# Substitutions in a minibinder against the toxin CcdB

The starting design is a helical minibinder of 69 residues, modelled against the toxin CcdB from Devosia.

Target sequence: MAQFDVYHVDGTLLLDIQTDLLGLFPSRLVAPLRKQDIELSPHHRLNPRLTVLGEPHVLVIQHLSAVRTSILGRPVDNLDRYYDEIKSAYDMIFNGF

Starting binder: SKKERLIKIAERLGKIFGKDNPEDVKRLVKLIEENDSDEDILQALMELAEEVPEPVATVVLLVAQFLLN

Structure prediction before any mutation:
Amino acid sequence: MAQFDVYHVDGTLLLDIQTDLLGLFPSRLVAPLRKQDIELSPHHRLNPRLTVLGEPHVLVIQHLSAVRTSILGRPVDNLDRYYDEIKSAYDMIFNGF
Amino acid sequence: SKKERLIKIAERLGKIFGKDNPEDVKRLVKLIEENDSDEDILQALMELAEEVPEPVATVVLLVAQFLLN
Repeated sequence: MAQFDVYHVDGTLLLDIQTDLLGLFPSRLVAPLRKQDIELSPHHRLNPRLTVLGEPHVLVIQHLSAVRTSILGRPVDNLDRYYDEIKSAYDMIFNGF
Repeated sequence: SKKERLIKIAERLGKIFGKDNPEDVKRLVKLIEENDSDEDILQALMELAEEVPEPVATVVLLVAQFLLN
């Protein structure tokens, strides 16, 4: 598993935000990717629109959660190509949104 | 100072994610206060992440990730 790997868990796509420097932690910091089939959020920086498995999704960074590594399985995508967008959204958690 | 900033971040994240769990957020802040080095703080955060339930477990991981920035 690596930072920005995407997992499919119980019908939900989860993006792994956790730095590889915390690789020994028994849990991962994840946020949901919701399929974009309607306008969900006006705040494009906080909730960036990302293509996942060829389909448009929205990262809902404010729904970050900790999940046990054991529930994640094999990754289905990786979003390293969206580093800047994901980092920008993540940083907004610390600065207030 | 760096420790003061880390405490402020932990308190802010506690308000965002863990406002119904003030005692667990206080445990987190106390662990930061009681440890002097980044290494000791990180180890304490790892141990705390095993002990506290959501939503404070999320706050613990966010603080650990912030410390490593």

Helix 4 of the binder forms the middle of the interface. Its L61 and L62 meet a hydrophobic surface around target L29, its E54 and T58 hydrogen-bond to the backbone of target A66, and its Q65 bonds to target I17, T19 and Y90. Binder helix 1 lies against target I93, F94 and F97, while helix 3 covers target F25 and P26.

Every structure and outcome here reflects a computational prediction, not an experiment. Each round alters the baseline, the best design so far, and substitutions carry forward only if they improve on it.

## Round 1: A64N+Q65I+F66Y

With A64N+Q65I+F66Y, the modelled interface deteriorates sharply. The binder cannot be placed reliably, so its new contacts are unknown. Isoleucine cannot form the side-chain hydrogen bonds of binder Q65, and asparagine may crowd target L22 and F25, but the individual effects are not separated.

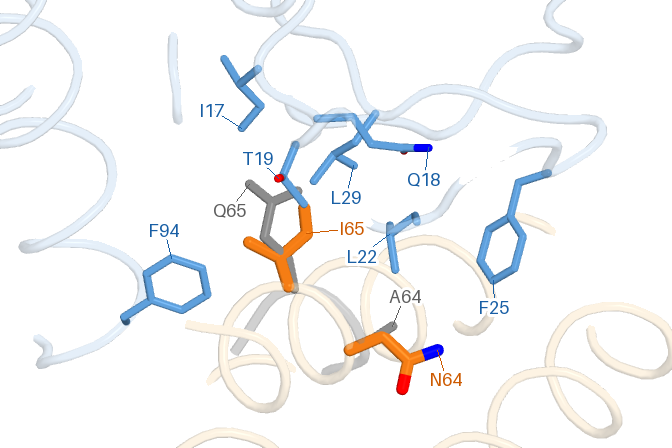
Binder Q65I and A64N, with old side chains gray, new ones orange and target residues, including I17, T19, L22 and F25, blue. Throughout, dashed lines are the polar contacts of just the one model drawn; only those that persist from model to model count as bonds in the text.

## Round 2: I9L+F17K

I9L+F17K is predicted to be deleterious. In helix 1, leucine keeps the contact with target F94, while lysine trades a contact with target I93 for a hydrogen bond to the backbone of target L64. Binder L13 and L62 lose target F94 and L64, respectively, which may outweigh the new bond.

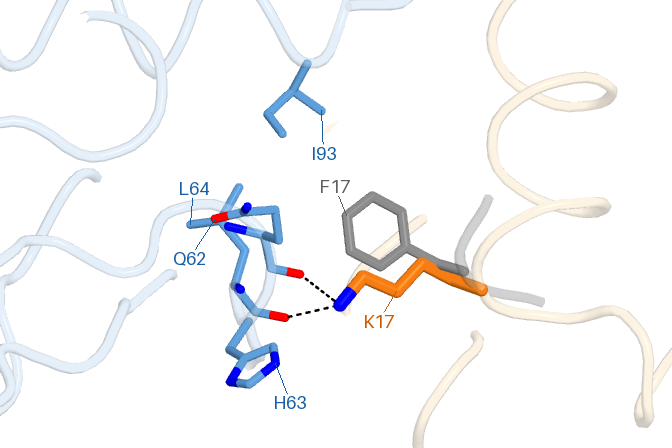
Binder F17K with target Q62, H63, L64 and I93.

## Round 3: E50K+L61E

E50K+L61E comes out far behind in the prediction, with no dependable arrangement of the complex. Binder L61 normally nestles among target F25, S27, L29 and A66, where burying a charge is probably costly. E50K also replaces a salt bridge to target R68 with possible repulsion.

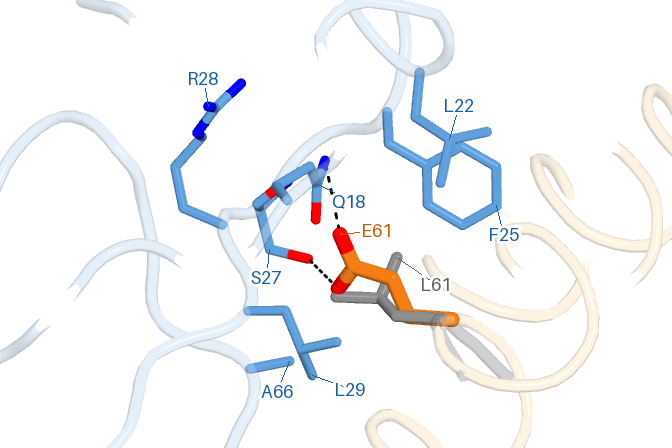
Binder L61E with target F25, S27, L29 and A66.

## Round 4: L68R

L68R is predicted to diminish binding. Near the end of helix 4, leucine touches target L21 and L22. Arginine retains only L22, and binder L61 loses target L29. This hydrophobic loop seems poorly suited to a long, charged side chain.

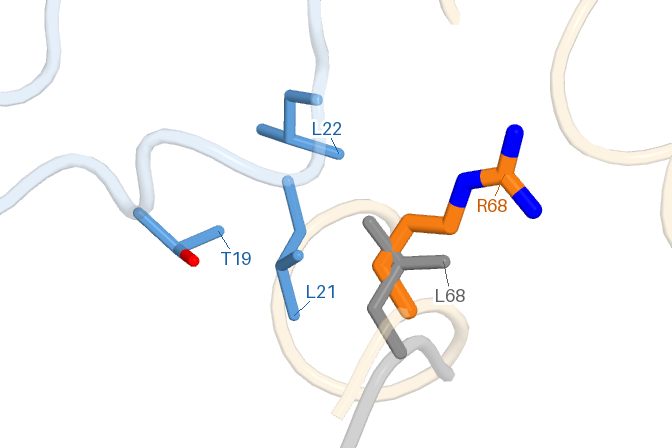
Binder L68R with target T19, L21 and L22.

## Round 5: R12G+F17L+A49Y

R12G+F17L+A49Y is predicted to be neutral. The tyrosine in helix 3 reaches target F25, P26 and S27, hydrogen-bonding to the serine. Meanwhile, glycine gives up arginine's bonds to the backbone of target F94 and N95, and leucine loses target I93. Gains and losses may cancel.

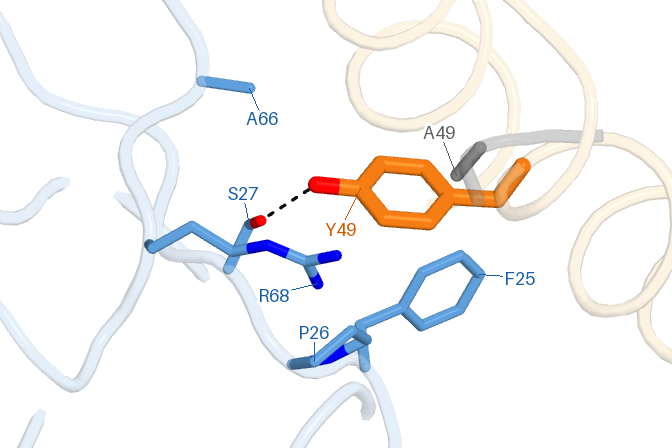
Binder A49Y with target F25, P26 and S27.

## Round 6: L45Y+L61F

For L45Y+L61F, the predicted effect is negative. The tyrosine finds no lasting partner, and phenylalanine keeps target F25, S27 and L29 but loses A66. Binder E50, E54 and A64 also shed contacts, suggesting that the added bulk disturbs how the helices sit.

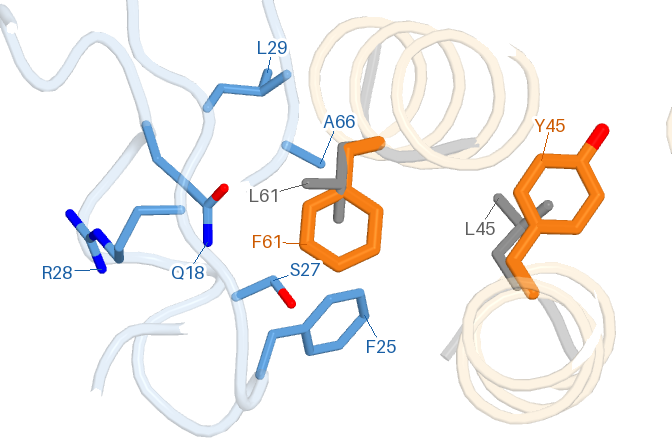
Binder L61F and L45Y with target F25, S27, L29 and A66.

## Round 7: Q65E

Q65E is predicted to be severely deleterious, leaving the binder's position unresolved. Glutamine hydrogen-bonds to the backbone of target I17 and T19 and to target Y90. Glutamate has nearly the same shape but is charged and lacks a donor, so the site appears to need the neutral amide.

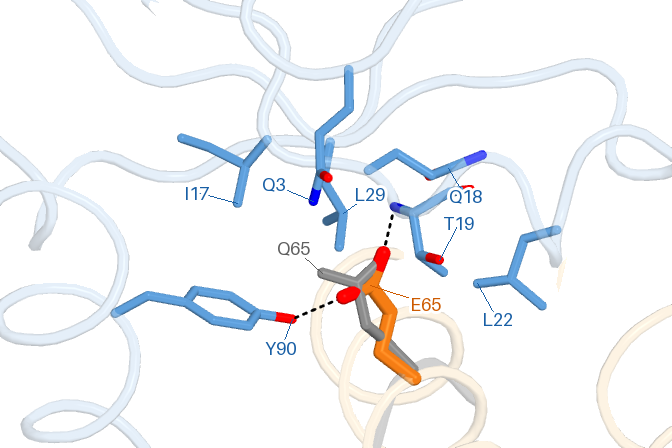
Binder Q65E with target I17, Q18, T19 and Y90.

## Round 8: G18A

G18A leaves the modelled interface essentially unchanged. The position lies in a binder loop, and neither glycine nor alanine engages the target consistently.

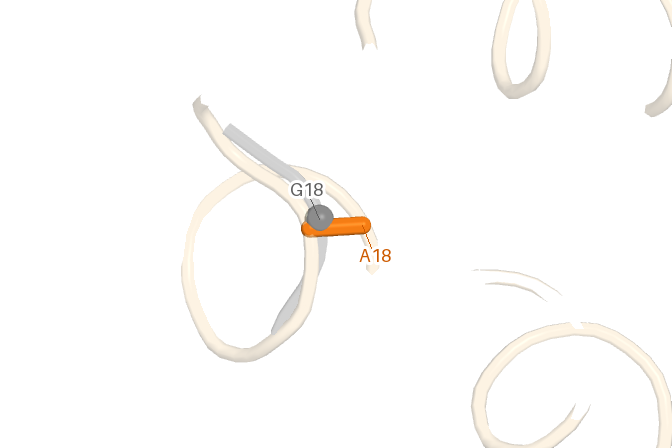
Binder G18A, with no target residue near enough to show.

## Round 9: M46L+L62A+L68Q

M46L+L62A+L68Q is predicted to diminish binding greatly, and no trustworthy placement emerges. Binder L62 spans target L29, L64, Y90 and F94, so alanine probably leaves a cavity. The other substitutions, facing target F25 and the L21–L22 pair, may add to the loss.

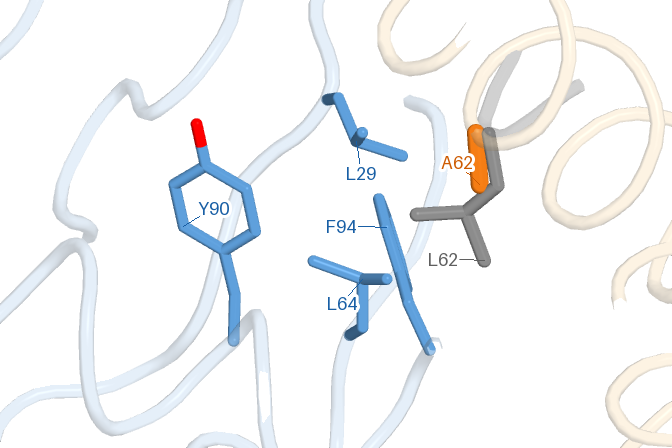
Binder L62A with target L29, L64, Y90 and F94.

## Round 10: L68V

With L68V, the modelled interface improves, and this design becomes the baseline. Valine keeps both target L21 and L22, consistent with a preference for compact hydrophobic residues here. Binder I16 gains target G96 while binder L62 loses target F94, so the contacts do not clearly explain the advantage.

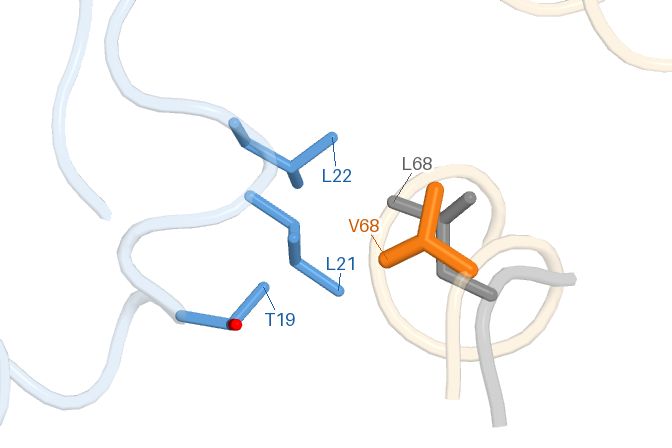
Binder L68V with target T19, L21 and L22.

## Round 11: K8E+F17Y+E54D

K8E+F17Y+E54D comes out ahead in the prediction, and all three substitutions are kept. Binder position 17 exchanges target I93 for L64 and bonds to the backbone of target Q62, presumably through tyrosine's hydroxyl. Aspartate loses the bond to target A66, and binder position 8 stays out of contact. Elsewhere, binder L62 regains target F94 and binder L45 settles against target F25. Tyrosine is a plausible contributor, but it is not tested alone.

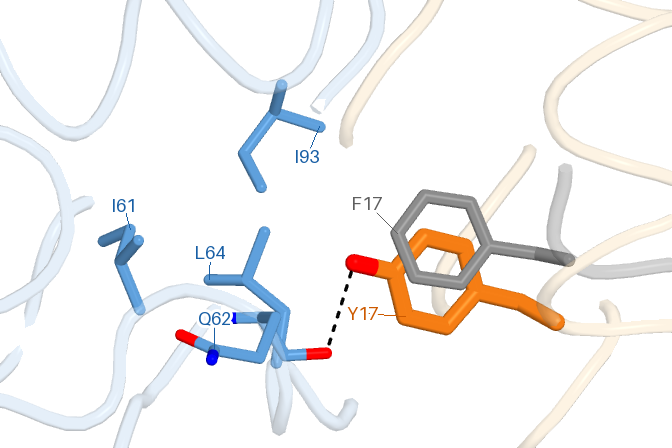
Binder F17Y with target I61, Q62, L64 and I93.

## Round 12: L13A+G18A

L13A+G18A is predicted to boost binding, and both enter the baseline. Binder position 13 switches from target F94 to F97, which binder I9 now also reaches. Binder R5 bonds to the backbone of both phenylalanines, while binder R12 loses its bonds to target I93 and F94. Since G18A alone is neutral on the starting design, L13A is the likelier cause, perhaps by making room for the target's C-terminus against helix 1.

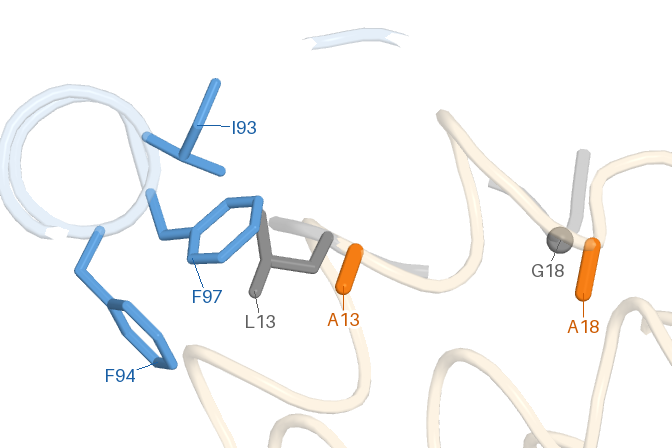
Binder L13A and G18A with target I93, F94 and F97.

## Round 13: D54N

D54N has a negative predicted effect. Aspartate only grazes target A66 and R68, whereas asparagine bonds to the A66 backbone. Further along helix 4, however, Q65 loses its bond to target Y90. That loss, or removing a negative charge near target R68, may outweigh the gain.

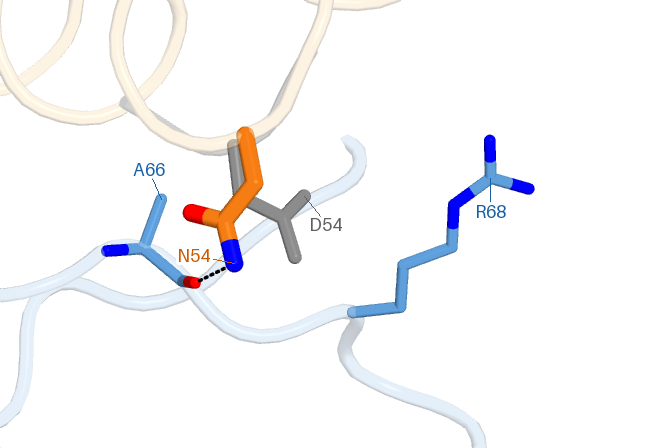
Binder D54N with target A66 and R68.

## Round 14: T58W+L62W

Under T58W+L62W, the modelled interface deteriorates drastically, and the complex has no reliable geometry. In the baseline, binder T58 lies against target L64 and S65 and bonds to the target backbone, while binder L62 fills the adjacent hydrophobic site. Two tryptophans probably exceed the available space.

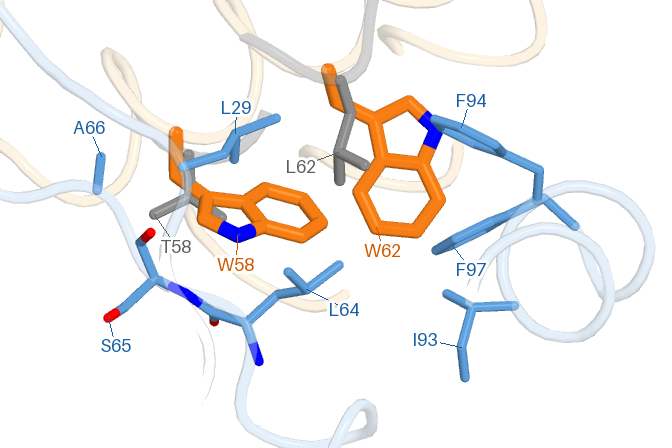
Binder T58W and L62W with target L29, L64, S65, A66 and F94.

## Round 15: E50N+F66M

E50N+F66M comes out level in the prediction. Asparagine still touches target P26, and methionine takes over the contact with target F94. A flexible hydrophobic chain apparently serves as well as a ring at binder position 66.

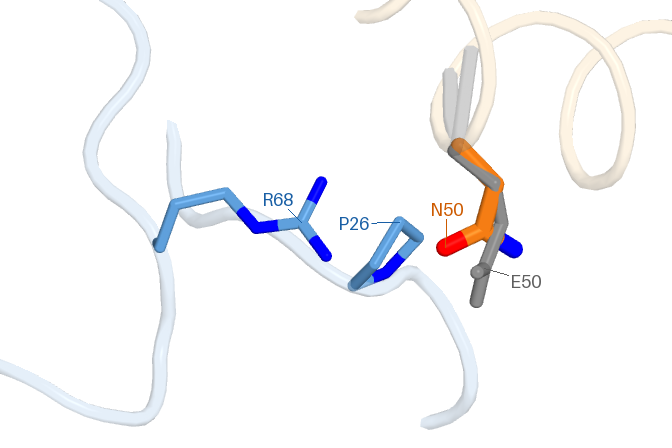
Binder E50N with target P26 and R68.

## Round 16: A64S

The predicted effect of A64S is negligible. Like alanine, serine sits against target L22 and F25, and it is probably small enough to preserve the close approach of helix 4.

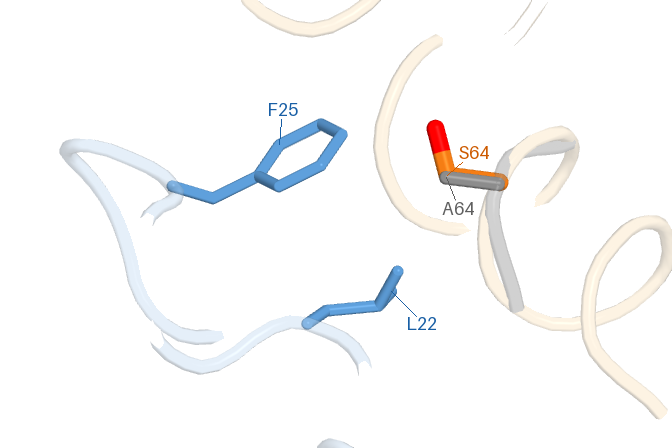
Binder A64S with target L22 and F25.

## Round 17: D54S+A64L

D54S+A64L falls far behind in the prediction. Serine bonds to the backbone of target A66, and leucine still meets target L22 and F25. In helix 3, however, binder L42 and L45 lose target F25, and binder M46 loses target L24. Leucine may wedge this target loop away, though D54S could share responsibility.

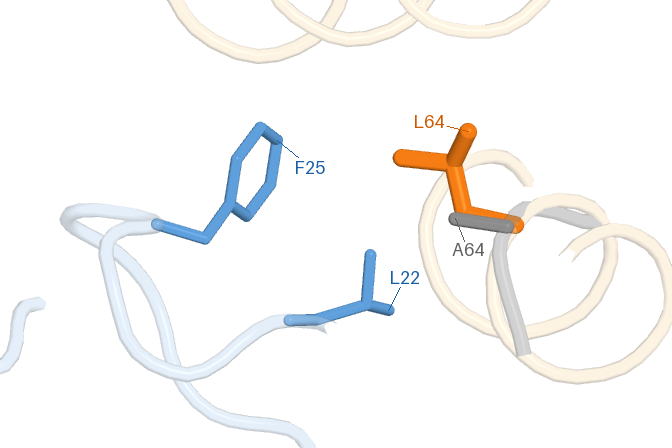
Binder A64L with target L22 and F25.

## Round 18: E50M

E50M is predicted to be neutral. Methionine rests against target P26 just as glutamate does. The baseline no longer shows the starting salt bridge to target R68, which may explain why the charge is dispensable.

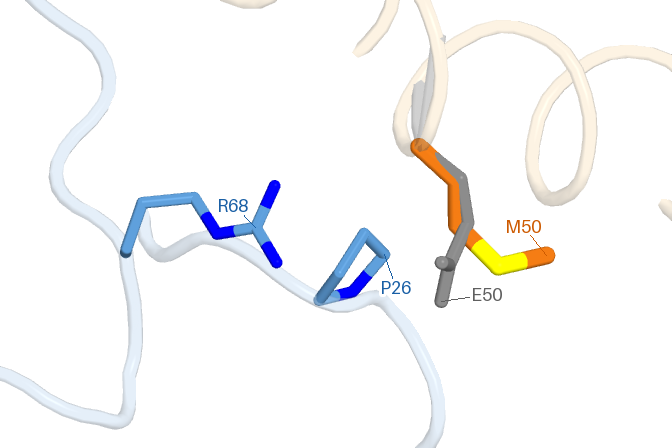
Binder E50M with target P26 and R68.

## Round 19: R12A+M46Y+E50Q

With R12A+M46Y+E50Q, the modelled interface holds steady. Each position keeps its target partners: F97 for alanine, L24 and F25 for tyrosine, and P26 for glutamine. These contacts seem to tolerate quite different side chains.

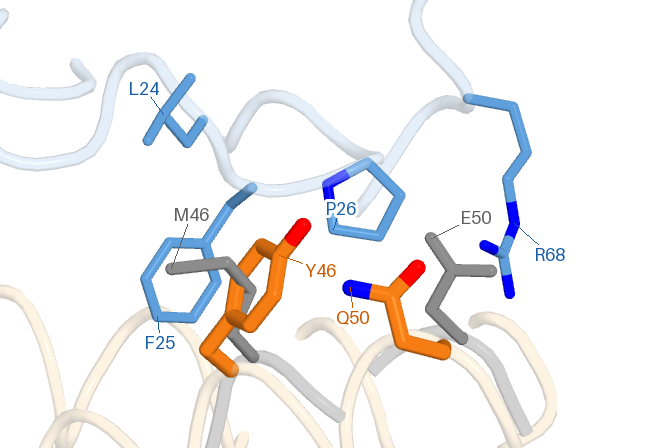
Binder M46Y and E50Q with target L24, F25, P26 and R68.

## The final design: K8E+L13A+F17Y+G18A+E54D+L68V

The best design is the baseline set in round 12, which comes out far ahead of the start in the prediction and has a confidently modelled interface.

Final binder: SKKERLIEIAERAGKIYAKDNPEDVKRLVKLIEENDSDEDILQALMELAEEVPDPVATVVLLVAQFLVN

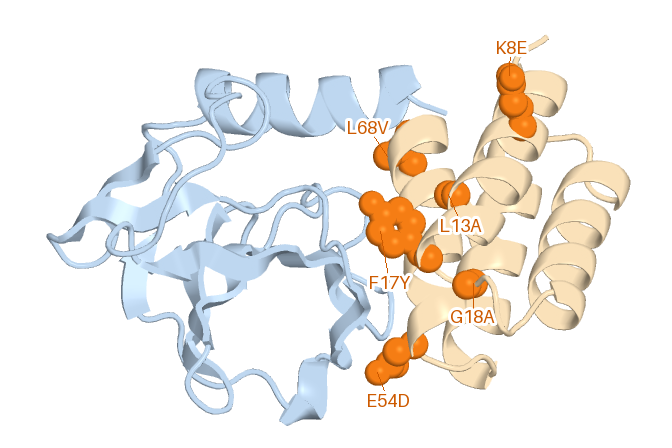
The final complex, with the target pale blue, the binder pale orange and side chains that differ from the start as orange spheres.

## What this target wants from a binder

The predictions favor an interface carried by binder helix 4. Q65 supplies a neutral amide for target I17, T19 and Y90, and T58 bonds to the backbone of target A66. Leucines at binder positions 61 and 62 cover the surface around target L29. Alanine or serine suits binder position 64, and valine suits position 68.

On the flanks, the favored design pairs binder Y17 with target Q62 and L64, sets a small binder A13 beside target F97, and surrounds target F25 with hydrophobic residues from helix 3. Binder position 50 accepts several uncharged replacements.

The predictions argue against the binder substitutions Q65E, L68R and D54N, each tested alone. Combined substitutions also caution against charge at binder position 61, truncation at 62, and extra bulk at 58, 61, 62 or 64. An added hydrogen bond does not by itself ensure better predicted binding, particularly when contacts elsewhere are lost.